User: The target is a LysR family transcriptional regulator from the Terrabacteria group, possibly a single domain of it: MAPDLRAIPRRELVTLLAYAEAGSHKAAAHRLGISESACRQRISQLMRRVGSRNAAQAVWRLRQHLEAEPQLV

The starting binder is a nanobody, numbered sequentially along its chain: QVQLVESGGGSVQAGGSLRLSCAASGQIDDIYIMGWFRQAPGKEREGVAALYTLFGITYYADSVKGRFTVSLDNAKNTVYLQMNSLKPEDTALYYCAAALPLDRRVLSPSVYDYWGQGTQVTVSA

Co-folded model of the target and the binder:
């Protein structure tokens, strides 16, 4: 099921990207100044929105979806 | 909530280059997409280039691919459009635009929430 991009909260997306850059929930949480549990919760919520089984798949699906040719009006 | 100010427009001979700038201010942390659009007299506004701010992914209209480059300077909150190998057909009023929601229709004006006043680019033969 294609994700509803307009429904994705910014905090979830920023947290997923911080995780992808930092390599762990602990490191991402530290970088963002939030608890590790908040970090995990935000990523889990985003995973449900995009229908992924893990954070790596969520990043992959979002990037592939966004890298596709832009849709016309 | 978001103000966009374009600069860098002007007149240039065909084959020349220009760099447009778009300074963003206000509640800019919420912007996911920055885009450049243009409108020539008697034509509809068309998408030129766009960038996803968090992902660094760029897109270009076919007519400008290979000649134009969009980039973002996060430290200055400024988006640039480097325009090389300019043609008379590139003559238009160029607009900077910003979209809050994440959307794949990045070259469509309808997805953009904020617009600059535009800067004129004129390319003479």
């Amino acid at each position: 099921m294609a994700p509803d991009l307009r429904a994705i909260p910014r905090r979830e997306l920023v947290t997923l990207l911080a995780y992808a850059e930092a390599g762990s929930h602990k490191a991402a949480a530290h970088r963002l100044g939030i608890s590790e549990s908040a970090c995990r919760q935000r990523i889990s919520q985003l995973m449900r929105r995009v229908g992924s089984r893990n954070a790596a798949q969520a990043v992959w699906r979002l990037r592939q979806h966004l890298e596709a040719e832009p849709q016309l009006v | 909530q978001v103000q966009l100010v374009e600069s860098g427009g002007g007149s240039v001979q065909a084959g020349g280059s220009l760099r447009l700038s778009c300074a963003a201010s206000g509640q800019i942390d919420d912007i996911y997409i920055m885009g450049w659009f243009r409108q020539a007299p008697g034509k509809e506004r068309e998408g030129v280039a766009a960038l996803y701010t968090l992902f660094g992914i760029t897109y270009y209209a076919d007519s400008v691919k290979g000649r134009f480059t969009v980039s973002l300077d996060n430290a200055k909150n400024t988006v640039y459009l480097q325009m090389n190998s300019l043609k008379p057909e590139d003559t238009a009023l160029y607009y900077c635009a910003a979209a809050l929601p994440l959307d794949r229709r990045v070259l469509s004006p309808s997805v953009y929430d904020y617009w600059g006043q535009g800067t004129q680019v004129t390319v003479s033969a």

Where is the site?

Model: It spans the target's helical residues L5, R6, R10, L13, V14, L17, L62, R63 and H65 to E67, plus loop residues I8, P9, A68 to Q71 and V73. The starting nanobody has no reliable placement on the target. Every structure and outcome here is computed, and nothing is measured.

User: What does a mutant with Y59N in CDR2 and L102K and R104Y in CDR3 do?

Model: The predicted effect is negative. Neither this mutant nor the start docks convincingly, so contacts offer no explanation.

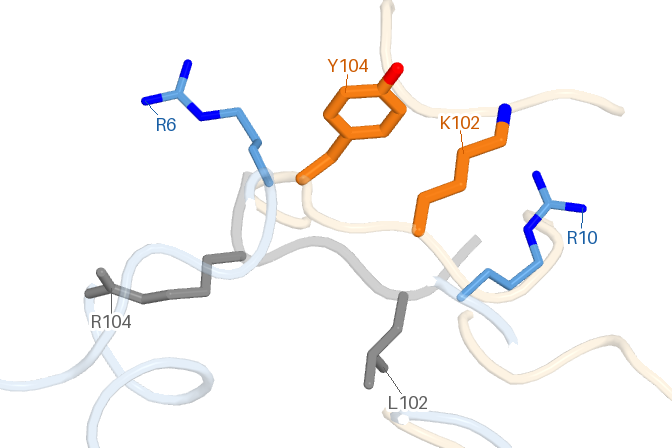
R104Y and L102K near target R6 and R10, the old binder overlaid on the new pose, with old side chains gray, new ones orange and target residues blue. These views use one predicted model apiece and draw its polar contacts as dashes; the text follows the consensus of the predictions, so the two can differ.

User: What about L54N and I57K in CDR2?

Model: This pair has a negative predicted effect. Two hydrophobic side chains become polar, but the placement stays too uncertain to say why that matters.

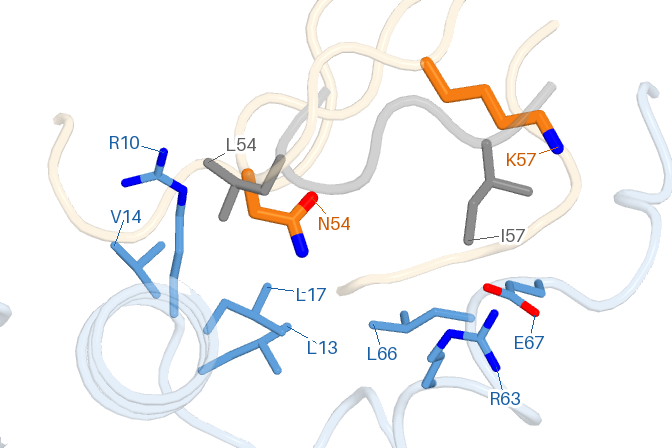
L54N and I57K with target R10, L13, V14, L17, R63, L66 and E67.

User: And Y32E in CDR1 with R105T in CDR3?

Model: The prediction is negative here too. The loops become more acidic, and there is still no dependable interface to interpret.

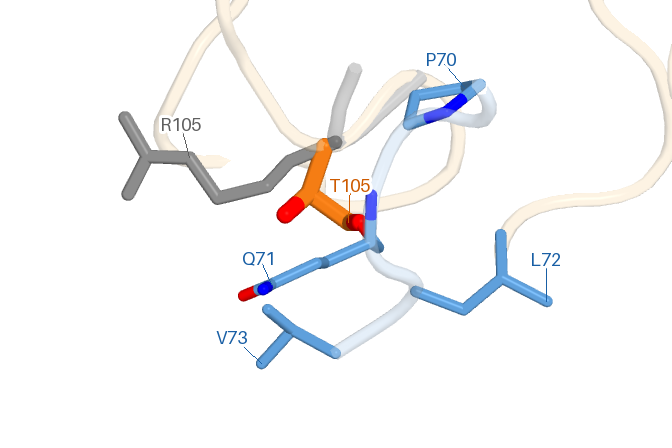
R105T beside target P70 to V73, with the old binder overlaid on the new pose.

User: How do Y59F and R104P fare?

Model: Their predicted effect is negative. CDR2 loses a hydroxyl and CDR3 gains a rigid proline, with the docking still unresolved. The start remains the best design so far.

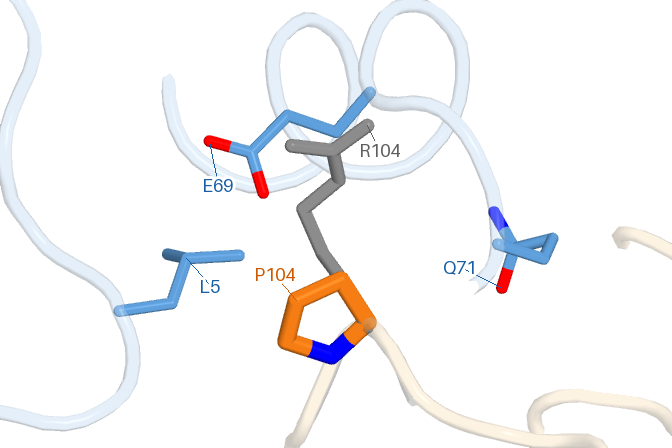
R104P near target L5, E69 and Q71, with the old binder overlaid on the new pose.

User: What happens with D30T and Y32F in CDR1?

Model: The predicted effect is strongly positive, and a well-defined complex appears. Binder F32 lies against target R10 and L13, while T30 only grazes R10. Phenylalanine may suit this greasy surface better than tyrosine, whose hydroxyl needs a polar partner, but the two mutations cannot be credited separately. Both carry forward in the best design so far.

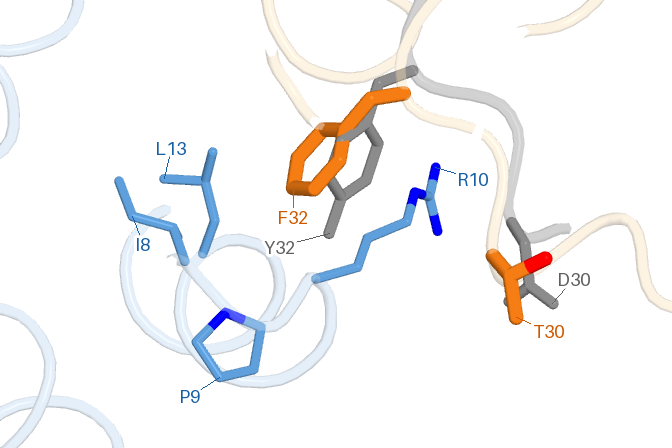
Y32F and D30T with target I8, P9, R10 and L13.

User: From there, what about T30V, L54D and D103N?

Model: The predicted effect is strongly negative, and the placement becomes unreliable. Binder T30 has little contact to lose, but L54 covers target R10, L13 and V14, and D103 forms a salt bridge with target R6. Putting a charge on the hydrophobic patch and neutralizing that bridge could each be costly.

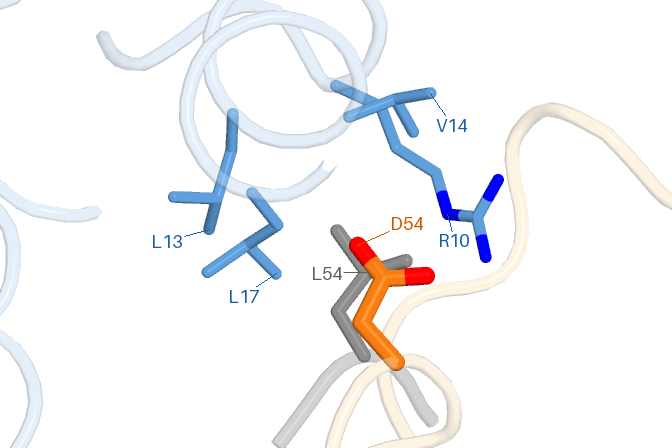
L54D near target R10, L13, V14 and L17, with the mutant overlaid on the earlier pose.

User: And Y59F, L102V and R104H?

Model: Together they have a large negative predicted effect, leaving no trustworthy pose. Binder Y59 hydrogen-bonds to the backbone of target L66, E67 and A68, which phenylalanine's ring cannot do. Binder L102 rests on target L5 and L66, while R104 runs along target L5, H65 and Q71 and bonds to the E69 backbone. The shorter valine and histidine may not reach these partners.

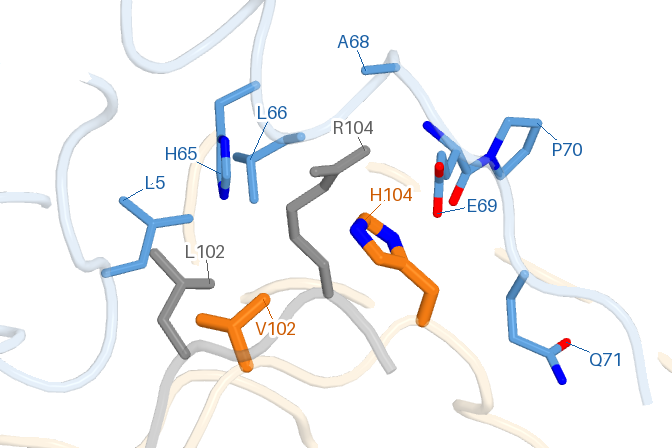
R104H and L102V with target L5, H65, L66 and A68 to Q71.

User: What do F32Y, L102V and L107Q do?

Model: The prediction is sharply negative, and the defined pose is lost. Position 32 regains its hydroxyl where F32 meets target R10 and L13, and position 102 again shortens beside target L5 and L66. These look likelier causes than the change at CDR3's L107, which has no consistent target contact.

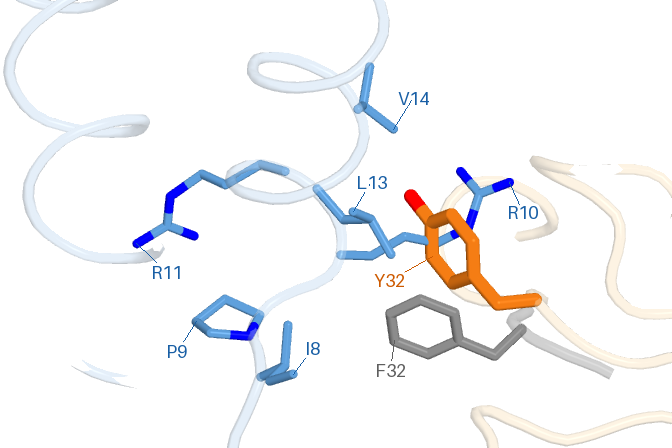
F32Y beside target I8 to V14, with the mutant overlaid on the earlier pose.

User: How about Y52K in CDR2 with L107Y?

Model: This mutant's predicted effect is strongly negative. Binder Y52 leans on target L66, and a charged, flexible lysine is probably a poor substitute for that ring. The docking becomes uncertain, though, and added bulk at 107 could also contribute.

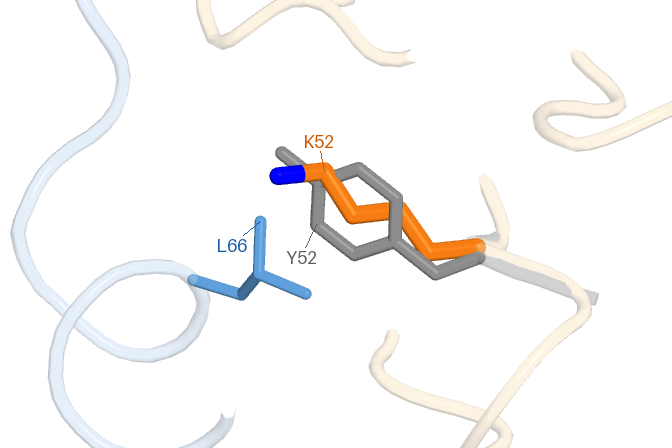
Y52K near target L66, with the mutant overlaid on the earlier pose.

User: What about D29E in CDR1, L54E and S108R in CDR3?

Model: The effect is predicted to be negative, though the complex holds. Binder E29 keeps the backbone hydrogen bond to target R10, and R108 newly brushes target L72 and V73. Binder E54 gains a salt bridge with R10 and still touches L13, but gives up V14. Hydrogen bonds from binder T53 to target R10 and between the backbones of binder R104 and target Q71 also disappear. The new bridge apparently fails to repay these losses.

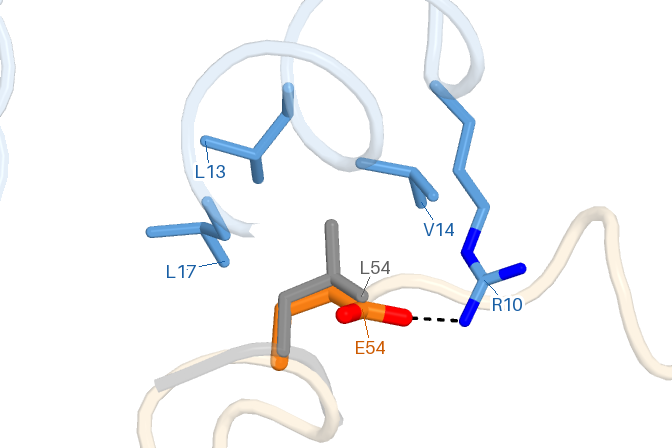
L54E with target R10, L13, V14 and L17.

User: And L54P, Y59E and R104E?

Model: A large negative effect is predicted, with no credible placement left. Proline may distort CDR2 where L54 meets target R10, L13 and V14. The glutamates replace side chains that donate hydrogen bonds to the target backbone from L66 to E69, and they bring negative charge toward target E67 and E69. Any of these could be responsible.

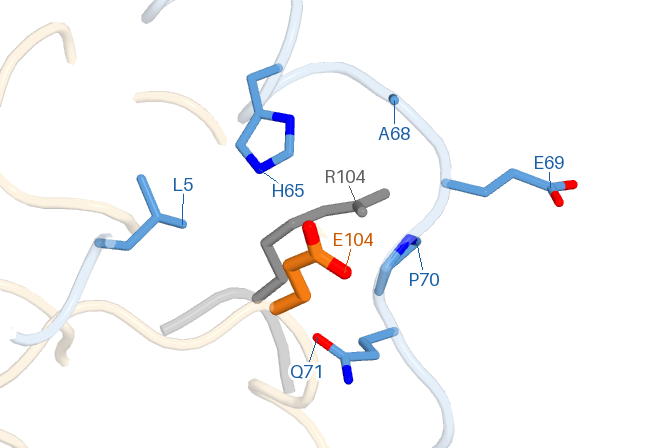
R104E near target L5, H65 and A68 to Q71, with the mutant overlaid on the earlier pose.

User: What do I31V in CDR1 and F55Y in CDR2 change?

Model: The predicted effect is neutral. Binder V31 retains the backbone hydrogen bond to target R10. Binder Y55 keeps phenylalanine's contacts with target L13, R63 and L66, adds L17 and L62, and hydrogen-bonds to the backbone of target V59. The extra contacts bring no evident gain, and neither mutation is kept.

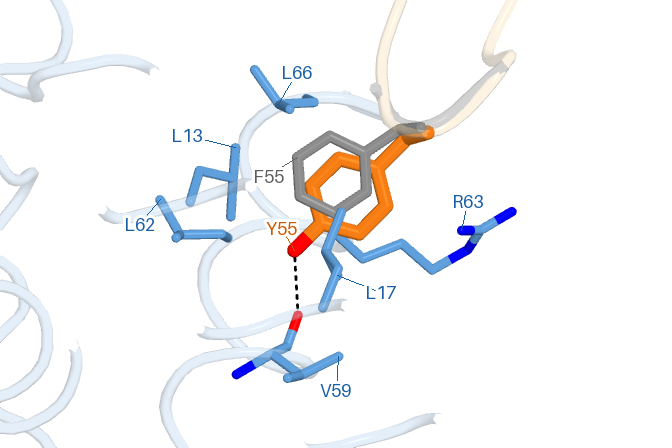
F55Y with target L13, L17, V59, L62, R63 and L66.

User: What if F55H is paired with Y59F?

Model: The prediction turns strongly negative, and the pose is no longer dependable. Histidine is smaller and more polar than F55, so it may fit poorly between target L13 and L66. Y59F also removes the hydroxyl that bonds to the target backbone, so the cause is ambiguous.

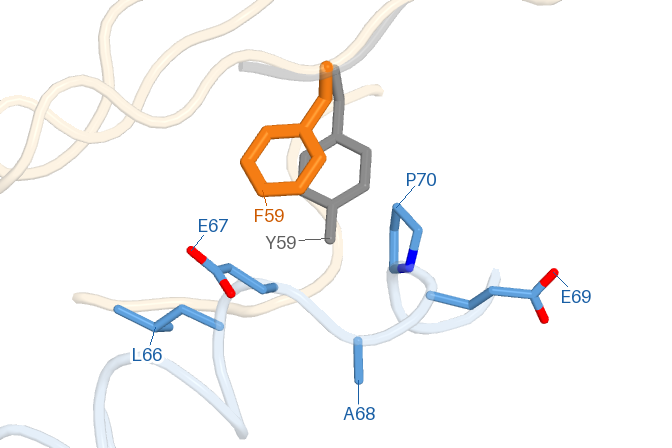
Y59F beside target L66 to P70, with the mutant overlaid on the earlier pose.

User: How does L54Q with L107M fare?

Model: Its predicted effect is negative. Binder Q54 leaves target R10, L13 and V14 for L17, while position 107 still has no lasting contact. Binder F32 picks up target V14, and Y59 picks up target A68 and E69, but binder D29, I31 and T53 all lose their hydrogen bonds to R10. This suggests that leucine at 54 helps hold the loops around that arginine.

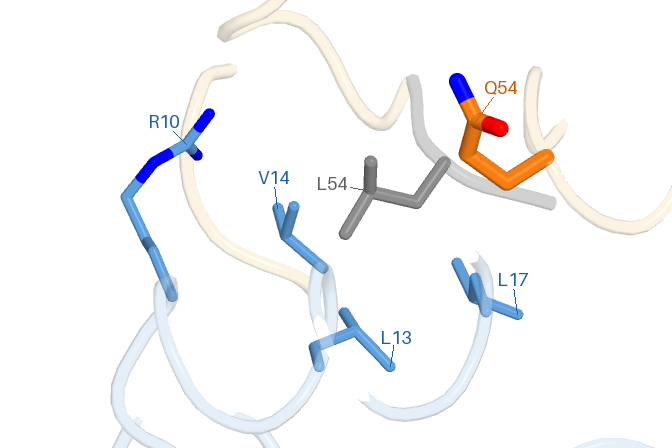
L54Q with target R10, L13, V14 and L17.

User: What about I28T in CDR1, Y59T and P101V in CDR3?

Model: The predicted effect is large and positive, making this the best design so far, with all three carried forward. Binder T59 keeps contact with target P70 but drops tyrosine's backbone hydrogen bonds, so those are evidently dispensable here. Binder V101 meets target R6 as proline does, and position 28 has no steady partner before or after. Binder F55 gains target L62 and I57 gains target R63, while T53 loses its hydrogen bond to R10. CDR2 may settle more snugly, but no single mutation can take the credit.

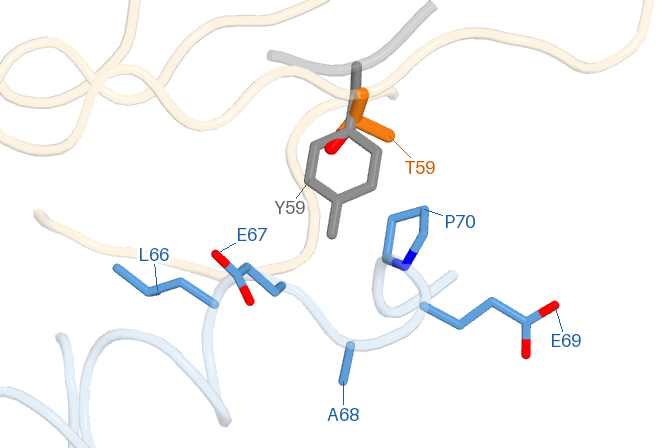
Y59T with target L66 to P70.

User: And T53V alone, in CDR2?

Model: It has a positive predicted effect and joins the best design so far. Both side chains only skim target R10, so contacts do not explain the gain. With threonine's hydrogen bond to R10 already gone, a similarly shaped nonpolar residue may simply sit more comfortably.

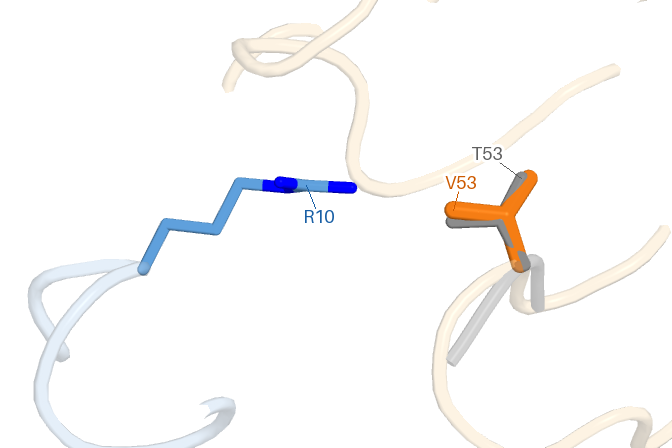
T53V beside target R10.

User: What do T30V and L102M do?

Model: The pair is predicted to have a negative effect. Position 30 still grazes target R10, and binder M102 keeps leucine's contacts with target L5 and L66 and its backbone hydrogen bond with R6. The contacts reveal no cause, although methionine's flexibility or the loss of threonine's hydroxyl might matter.

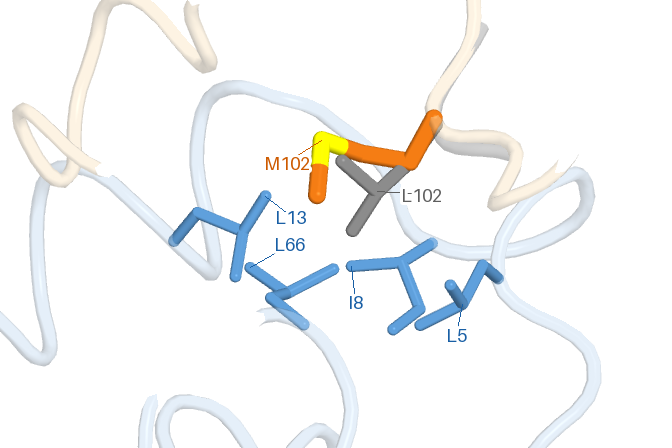
L102M with target L5, I8, L13 and L66.

User: How about T28E?

Model: The predicted effect is essentially nil. Binder T28 by now lightly brushes target R10, and glutamate makes no stable contact, suggesting a peripheral position. Threonine stays.

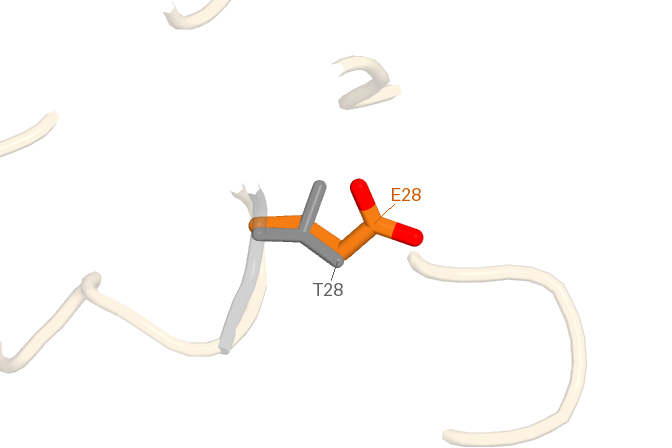
T28E, with no target residue close enough to be drawn.

User: And T30P, V101P and R105P?

Model: The predicted effect is strongly negative, and the docking becomes unreliable. Binder T30 grazes target R10, V101 touches target R6, and R105 lies along target Q71 and V73. Removing R105's positive charge near R6 might ease repulsion, but the prolines could constrain the loops too much. Proline at 101 is compatible with the earlier pose, which casts more suspicion on the other two.

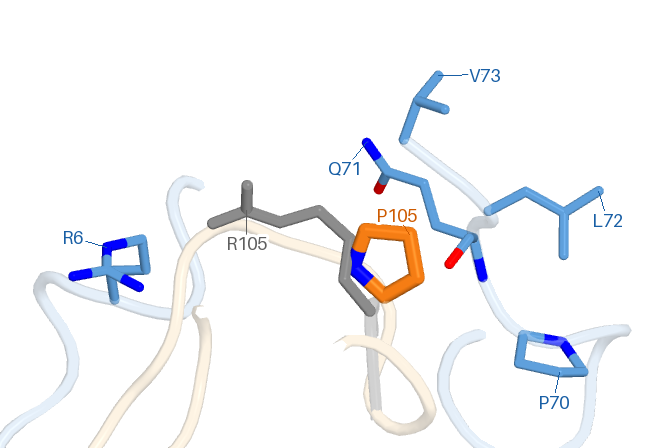
R105P near target R6 and P70 to V73, with the mutant overlaid on the earlier pose.

User: Which design is best overall?

Model: The one carrying I28T, D30T, Y32F, T53V, Y59T and P101V, with a confidently modelled interface and a strongly positive predicted effect relative to the start: QVQLVESGGGSVQAGGSLRLSCAASGQTDTIFIMGWFRQAPGKEREGVAALYVLFGITTYADSVKGRFTVSLDNAKNTVYLQMNSLKPEDTALYYCAAALVLDRRVLSPSVYDYWGQGTQVTVSA

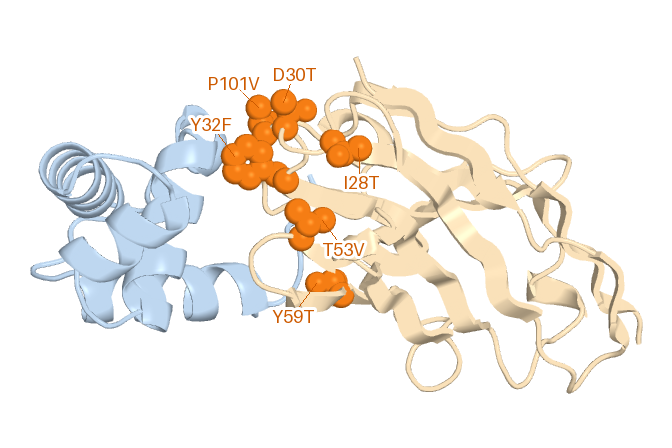
The whole final complex, with the target pale blue, the binder pale orange and side chains that differ from the start as orange spheres.

User: What does this target want from a binder?

Model: The predictions favor hydrophobic cover over the target's helices. Binder F32 and L54 cover target R10 and L13, with L54 reaching V14. An aromatic at 55, phenylalanine or tyrosine, sits among target L13, L17, L62, R63 and L66, and binder Y52, I57 and L102 also close around L66. Valine is preferred to threonine at 53, and a small threonine suffices at 59, against target P70.

Polar contacts frame this core. Binder D29 and I31 make backbone hydrogen bonds to target R10, the acidic D103 pairs with target R6, and the long R104 bonds to the backbone of target H65, E69 and Q71.

The predictions argue against polar or charged residues at 52, 54 and 55, shorter side chains at 102 and 104, and new prolines in the contacting loops, though these warnings all rest on combined mutations. Extra contacts alone do not ensure better predicted binding.